Two helices against a bacterial esterase: a walk through one designed interface

The surface considered here poses a mixed chemical problem. Much of it is greasy, built from phenylalanine, leucine, methionine and proline side chains, which reward a binder that covers them with well-fitted nonpolar groups. Yet a carboxylate, an asparagine and several exposed backbone groups lie among them, and these need polar partners. The target is a bacterial esterase, and the sequence shown may be one domain of it. The binder is a 63-residue miniprotein that meets it with two helices. Substitutions were tried in turn, each on the best design so far, called the baseline. Both structures and outcomes were computed, not measured, so experiments might disagree.

Target sequence: MGGNKWFGSVAHVYHHLQPEDEKRAAIFCQNYGEAGAIDFFGPKLGLPPAISGHQNYFLWGPGDWTGEVVLILDSSDDHERELFASVEDLGQVVSSPLAMPFERRNHIYLCRDLKISVQELWPRLKKWL

Starting binder sequence: SLEELAPELERAFIARFERYLRLNEEATRDPDPDSKIAQMKTTGRQMLRIAKALRKVKAIIAA

Computed backbone of the complex, before any changes:
């Protein structure tokens, strides 16, 4: 199955988080295919559920995510620094086989302490898709 | 039944996952990939919906 290196990289990063971060972390995926793959394959790798924004899922909300900790795959941390009190670049990962040809999200950022409530953030995520 | 629904959802996910990968490979080689990219976005949304549904079904079965 293609993309095993990508899933391995995400799992490695997640499992090397400090225990307090690992307990609170969600994985945010801007690409719906990546989010779906995390939710489908991730449980056997010990990964938490993916969170993402889309029209239908928008109505269901963010689940139990509190905004305290999230891993975000992105090309830069500009948006993350606007939204979170702390952003740490955990390094480059291989591109996923699910990334669109124009997507270059090859860094994993550890983002802590969302500055606004999750309820305020959730409608804004619809625009990212 | 819910017990029968889980393997159906798994098969449905795998089918979309394979379609997504084929479309991505084709789009990479296509000088005009817009239609394939649109199909990938639709397929990715389907993958996410199926994965979320499967997690809920499995949680109910485990309860």

In the starting model, helix 1 of the binder set Phe13 and Phe17 against the target's Phe40 and Phe41, while Tyr20 and Asn24 hydrogen-bonded around target residues 97 to 99. Helix 2 placed Ala51 against target Gly36, Asp39 and Phe40, and Lys52 formed a salt bridge with target Asp39.

The first mutant carried Phe13Ile, in helix 1. Phe13 had rested against target Gly36, Phe40 and Phe41. When Phe13Ile was modeled, the complex with the target was predicted to be strongly destabilized, so the baseline stayed as it was. The new interface could not be placed with confidence. Isoleucine is smaller and has no aromatic ring, which may have left the two target phenylalanines poorly covered.

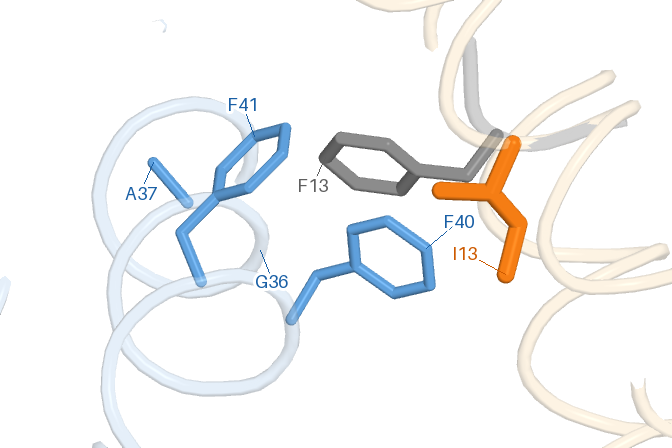
Close-up of Phe13Ile near target Gly36, Phe40 and Phe41, with the old side chain in gray, the new one in orange and target residues in blue. Each close-up shows one of several predicted models, with close polar atoms joined by dashes; the description keeps to bonds found in a majority of the models.

The next mutant combined Tyr20Phe/Arg45Met. Tyr20, in helix 1, had hydrogen-bonded to target Asn31 and to the backbone of Leu98, whose side chain it also touched; Arg45, in helix 2, had lain against target Tyr32. The model classed the pair as strongly affinity-reducing, and the baseline was kept. No trustworthy contacts emerged for either new residue. Phenylalanine lacks the hydroxyl needed for tyrosine's hydrogen bonds, a plausible cause, but this mutant could not separate the two substitutions.

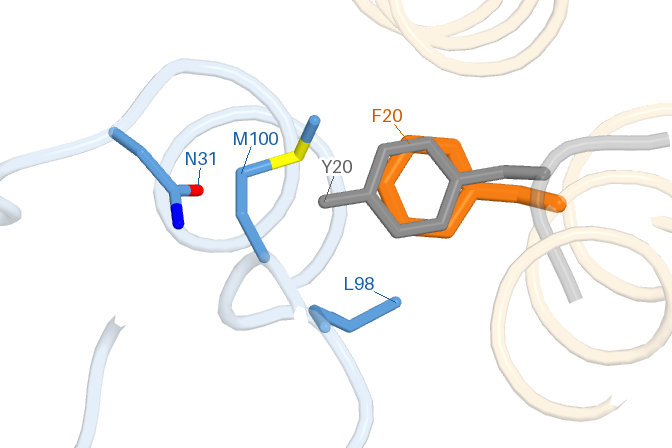
Close-up of Tyr20Phe, with target Asn31, Leu98 and Met100.

Ile14Val/Arg45Ala followed. Ile14, in helix 1, had touched target Phe40, and Arg45 had touched target Tyr32. Predicted binding strength for this variant seemed far lower than for the baseline, which was retained. The model gave no reliable placement of the new side chains. Both substitutions shortened a side chain, so lost coverage of the target's aromatic rings may have contributed, in unknown shares.

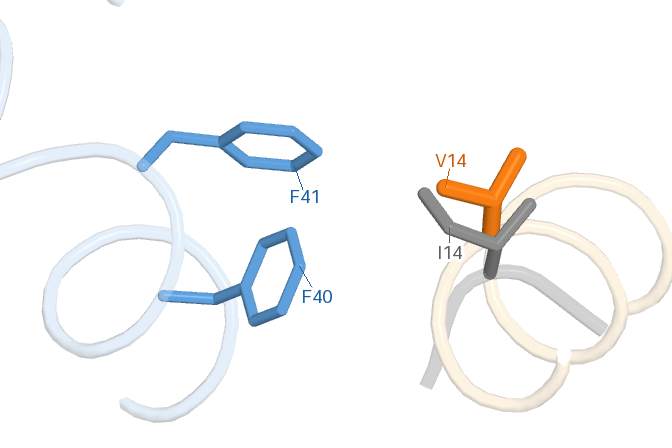
Close-up of Ile14Val beside target Phe40 and Phe41.

The next mutant was Phe17Met/Arg49Ile. Phe17, in helix 1, had nestled among target Met1, Phe41 and Leu98, whereas Arg49, in helix 2, had no lasting contact with the target. With this pair, the predicted association seemed to deteriorate severely, and the baseline did not change. Where the new residues would sit remained uncertain. Losing the aromatic ring at position 17 may have mattered, though the effect of Arg49Ile was not isolated.

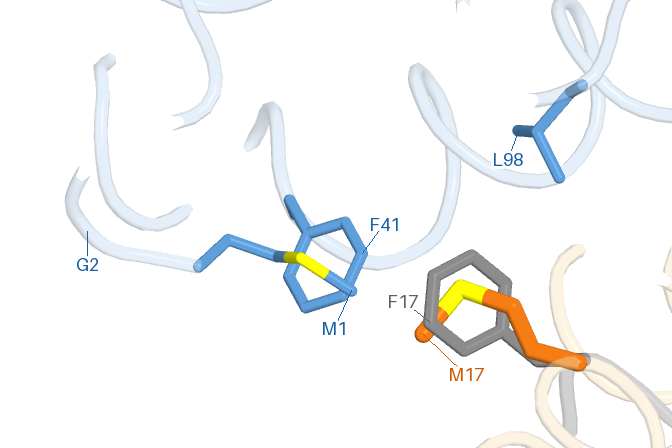
Close-up of Phe17Met, with target Met1, Phe41 and Leu98.

Ile37Val/Lys52Pro changed helix 2 at two places. Ile37 had touched target Phe102; Lys52 had formed its salt bridge with target Asp39 and hydrogen-bonded to the backbone of Ala50. When the pair was modeled, the complex was predicted to be destabilized, plainly though not drastically, and the baseline stood. Val37 reached target Met100 and Phe102, but Pro52 made only marginal contact with Asp39, and the binder's Arg55 lost its packing there. The missing positive charge opposite Asp39 probably hurt, although the two substitutions were not tested apart.

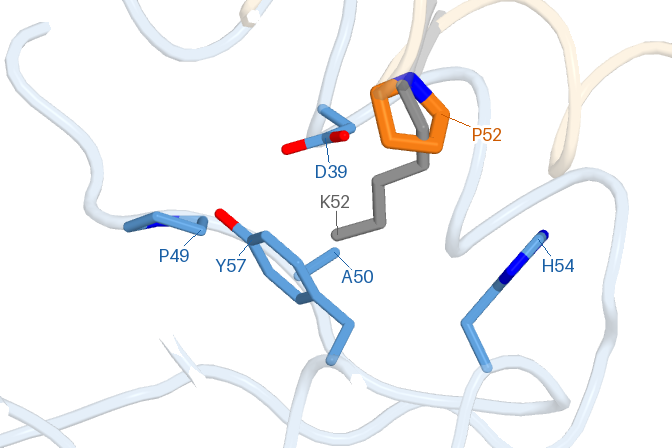
Close-up of Lys52Pro around target Asp39, Pro49 and Ala50.

Leu21Phe was tried alone. Leu21, in helix 1, had lain against target Pro97. The mutant was classed by prediction as strongly affinity-reducing, and the baseline was kept. The model could not settle on a dependable interface. Phenylalanine is also nonpolar but bulkier, so a poor fit beside the proline is a reasonable inference.

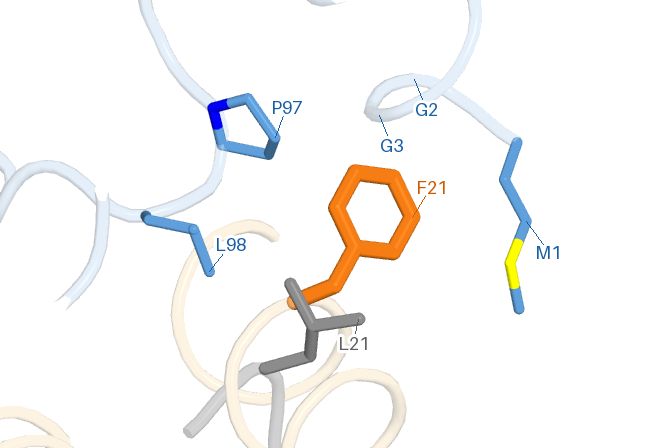
Close-up of Leu21Phe, with target Met1, Pro97 and Leu98.

Glu10Phe came next. Glu10, near the start of helix 1, had rested against target Phe40. Predicted binding strength seemed far lower than for the baseline, so glutamate stayed. The new residue's position was too uncertain to read. An aromatic side chain might look suitable beside another aromatic one, and the available contacts do not explain why it fared so poorly.

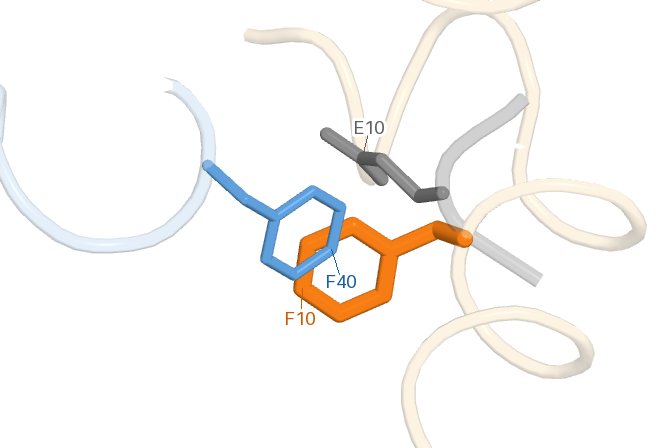
Close-up of Glu10Phe and target Phe40.

Glu25Arg reversed a charge late in helix 1, where Glu25 had made no steady contact with the target. With Glu25Arg, the predicted association seemed to improve, and this mutant became the new baseline. Arg25 made no steady contact either. The binder's Arg45 now also touched target His54, but that shift alone does not account for the gain, whose cause remains open.

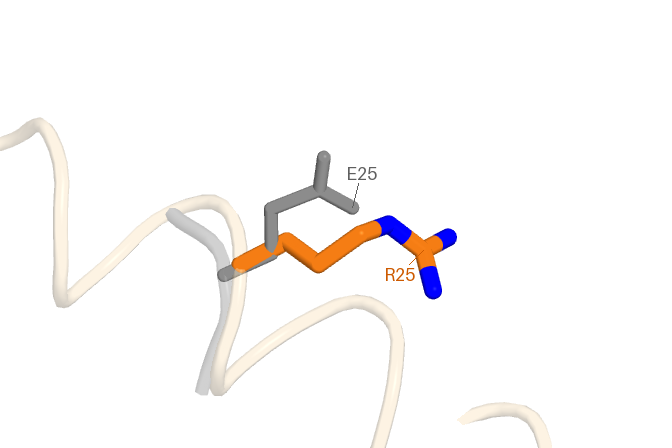
Close-up of Glu25Arg, where no target residue lies close enough to be drawn.

Tyr20Phe was then modeled by itself on the new baseline. Tyr20 still hydrogen-bonded to target Asn31 and to the backbone of Leu98, and touched the Leu98 side chain. The complex was predicted to be strongly destabilized, and tyrosine was retained. Phe20 kept its contact with Leu98 and added one with Met100, while Arg45 lost His54. Since nonpolar contact survived, the missing hydroxyl and its hydrogen bonds are the likeliest reason.

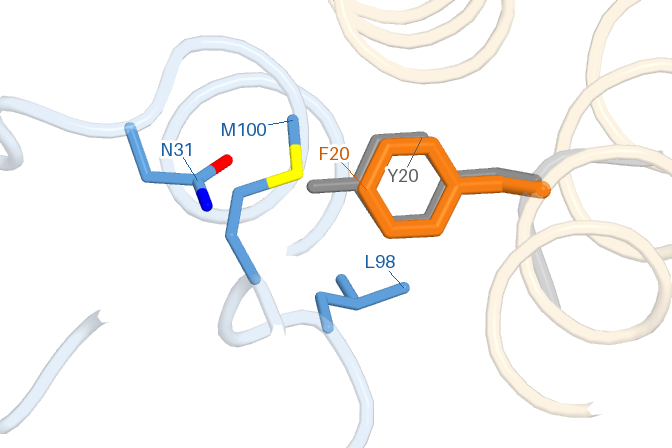
Close-up of Tyr20Phe alone, with target Asn31, Leu98 and Met100.

Ile14Leu/Arg45Met was the next mutant. Ile14 had touched target Phe40, and Arg45 had touched Tyr32 and His54. The model classed the pair as affinity-enhancing, and both substitutions entered the baseline. Leu14 still met Phe40, while Met45 kept His54 but not Tyr32. Both new side chains are flexible and nonpolar, which may suit these surroundings, but the gain cannot be assigned to either one.

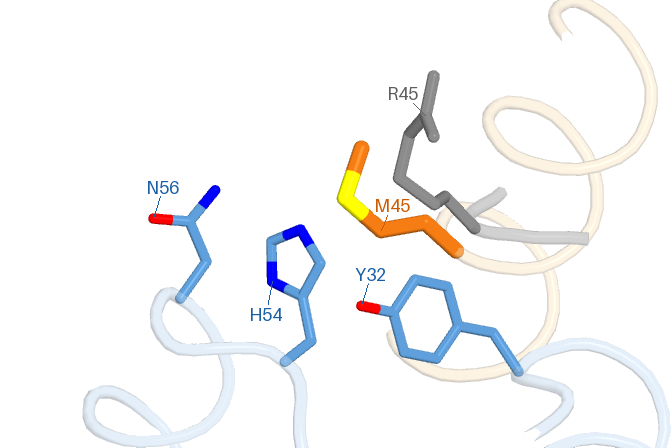
Close-up of Arg45Met, with target Tyr32, His54 and Asn56.

Phe13Trp enlarged the aromatic side chain that sat against target Gly36, Phe40 and Phe41. Predicted binding strength seemed far lower than for the baseline, and Phe13 remained. Again the interface could not be modeled reliably. Tryptophan keeps aromatic character, so its greater size is the more likely difficulty.

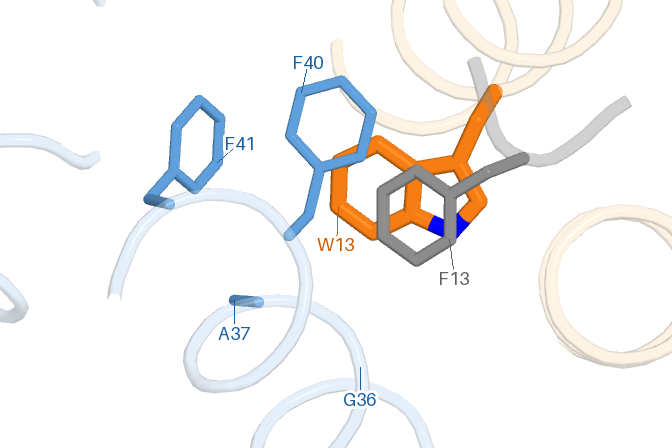
Close-up of Phe13Trp near target Gly36, Phe40 and Phe41.

Ala51Met put a long side chain into helix 2, where Ala51 had touched target Gly36, Asp39 and Phe40. With Ala51Met, the predicted association seemed to deteriorate severely, and alanine was kept. Met51 still touched Asp39 and Phe40, and new contacts appeared elsewhere: Leu14 met Phe41, Leu48 met Asn56, and the backbone of Met45 hydrogen-bonded to Tyr32. In exchange, Phe13 lost Gly36 and Phe41, and Tyr20 lost its hydrogen bond to Asn31. The extra bulk probably disturbed the neighboring packing.

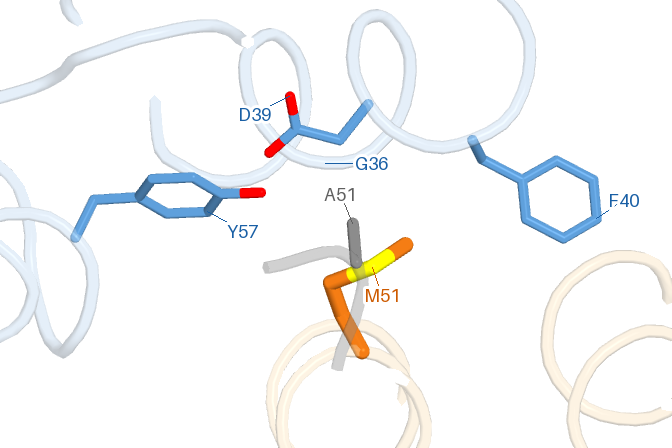
Close-up of Ala51Met, with target Gly36, Asp39 and Phe40.

Arg49His altered helix 2 at a residue that, in the current baseline, touched target Asn56. When it was modeled, the complex was predicted to be essentially unaffected, and the substitution was not carried forward. His49 gave up Asn56 for a faint contact with Trp60. Neither contact appeared to contribute much.

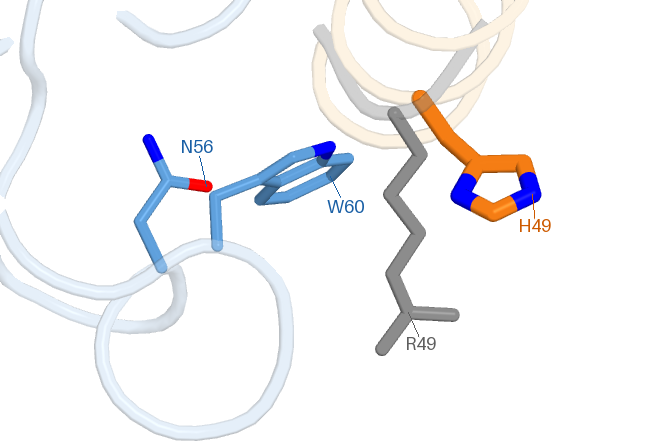
Close-up of Arg49His, with target Asn56 and Trp60.

Arg49Asp put a negative charge at the same position, replacing the arginine that touched target Asn56. The mutant was classed by prediction as affinity-enhancing, and it became the baseline. Asp49 only grazed target Gln55, Leu59 and Trp60. Such thin contacts do not explain the improvement.

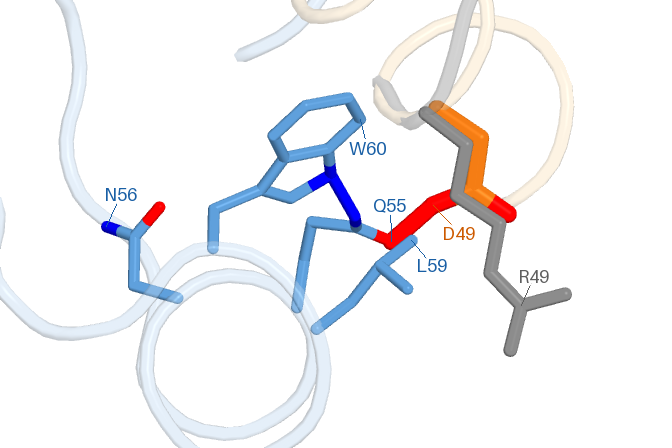
Close-up of Arg49Asp, with target Gln55, Asn56 and Trp60.

Asp49Lys/Arg55Met changed two helix 2 residues. Asp49 had those slight contacts with Gln55, Leu59 and Trp60, while Arg55 touched target Asp39 and Pro49 and formed a salt bridge with Asp39. Predicted binding strength seemed lower than for the baseline, which was kept. Lys49 gained firmer contact with Trp60, and Met55 still touched Asp39 and Pro49, but uncharged methionine could not preserve the salt bridge. That loss may explain the decline, though losing Asp49 may also have contributed.

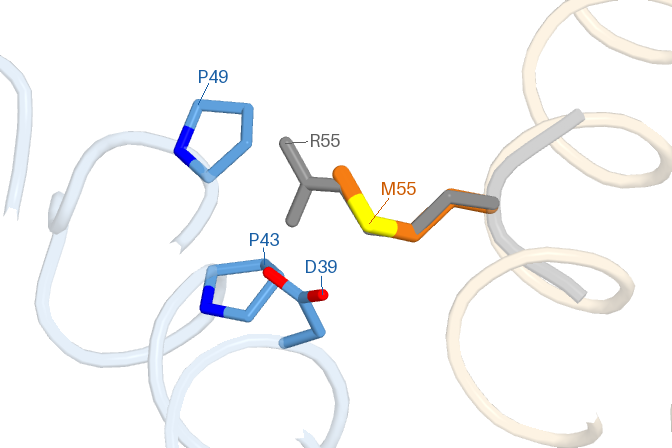
Close-up of Arg55Met, with target Asp39 and Pro49.

Phe13Tyr kept the ring but added a hydroxyl where Phe13 met target Gly36, Phe40 and Phe41. With Phe13Tyr, the predicted association seemed to deteriorate severely, and phenylalanine stayed. No dependable arrangement was found for Tyr13. A polar group in this nonpolar setting is a likely problem.

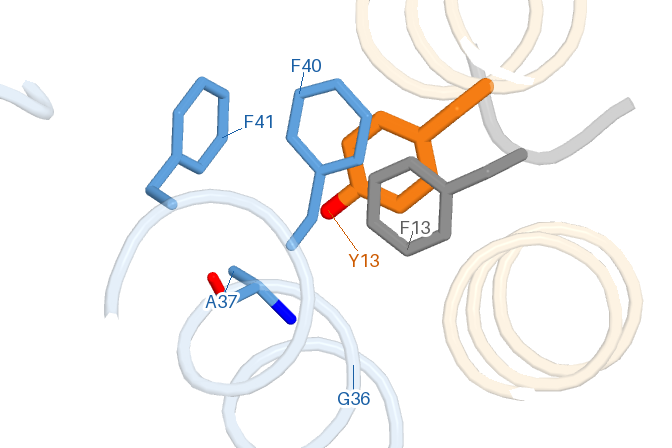
Close-up of Phe13Tyr near target Gly36, Phe40 and Phe41.

The best design therefore carried Ile14Leu, Glu25Arg, Arg45Met and Arg49Asp, and its predicted binding was far better than that of the starting design.

Best binder sequence: SLEELAPELERAFLARFERYLRLNREATRDPDPDSKIAQMKTTGMQMLDIAKALRKVKAIIAA

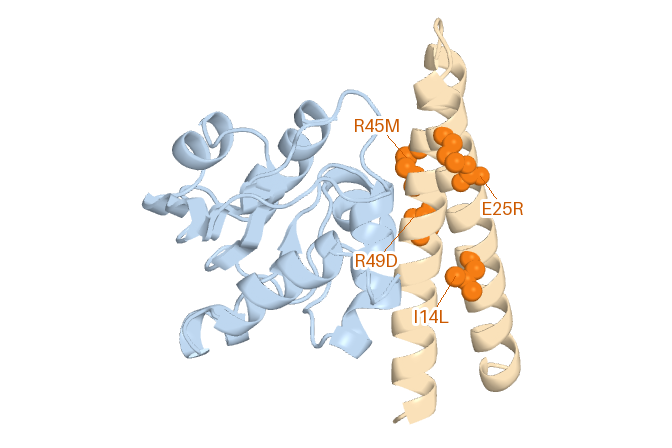
The whole complex, with the target in pale blue, the binder in pale orange and the side chains that differ from the start as orange spheres.

For this target, the predictions favor a binder that matches the greasy surface closely and answers its few polar groups. Position 13 was the most demanding: it favored phenylalanine against target Phe40 and Phe41, while isoleucine, tryptophan and tyrosine each fared far worse. Position 20 needs tyrosine's hydroxyl as well as its ring, for Asn31 and the backbone of Leu98. Leucine suited position 21 beside Pro97, and small alanine suited position 51 near Gly36, Asp39 and Phe40; a bulkier replacement was strongly disfavored at each. Glutamate was favored over phenylalanine at position 10, for reasons the contacts leave unclear.

Other lessons are less certain because substitutions came together. Phenylalanine at position 17 and positive charges at 52 and 55, facing Asp39, appear worth keeping. Leucine at 14 with methionine at 45 was favored as a pair, whereas valine with alanine was not. Arginine at 25 and aspartate at 49 were each favored alone, despite little or no direct contact. The main things to avoid are added bulk in close-fitting places, polar groups against the phenylalanines, and the loss of partners for Asn31 or Asp39.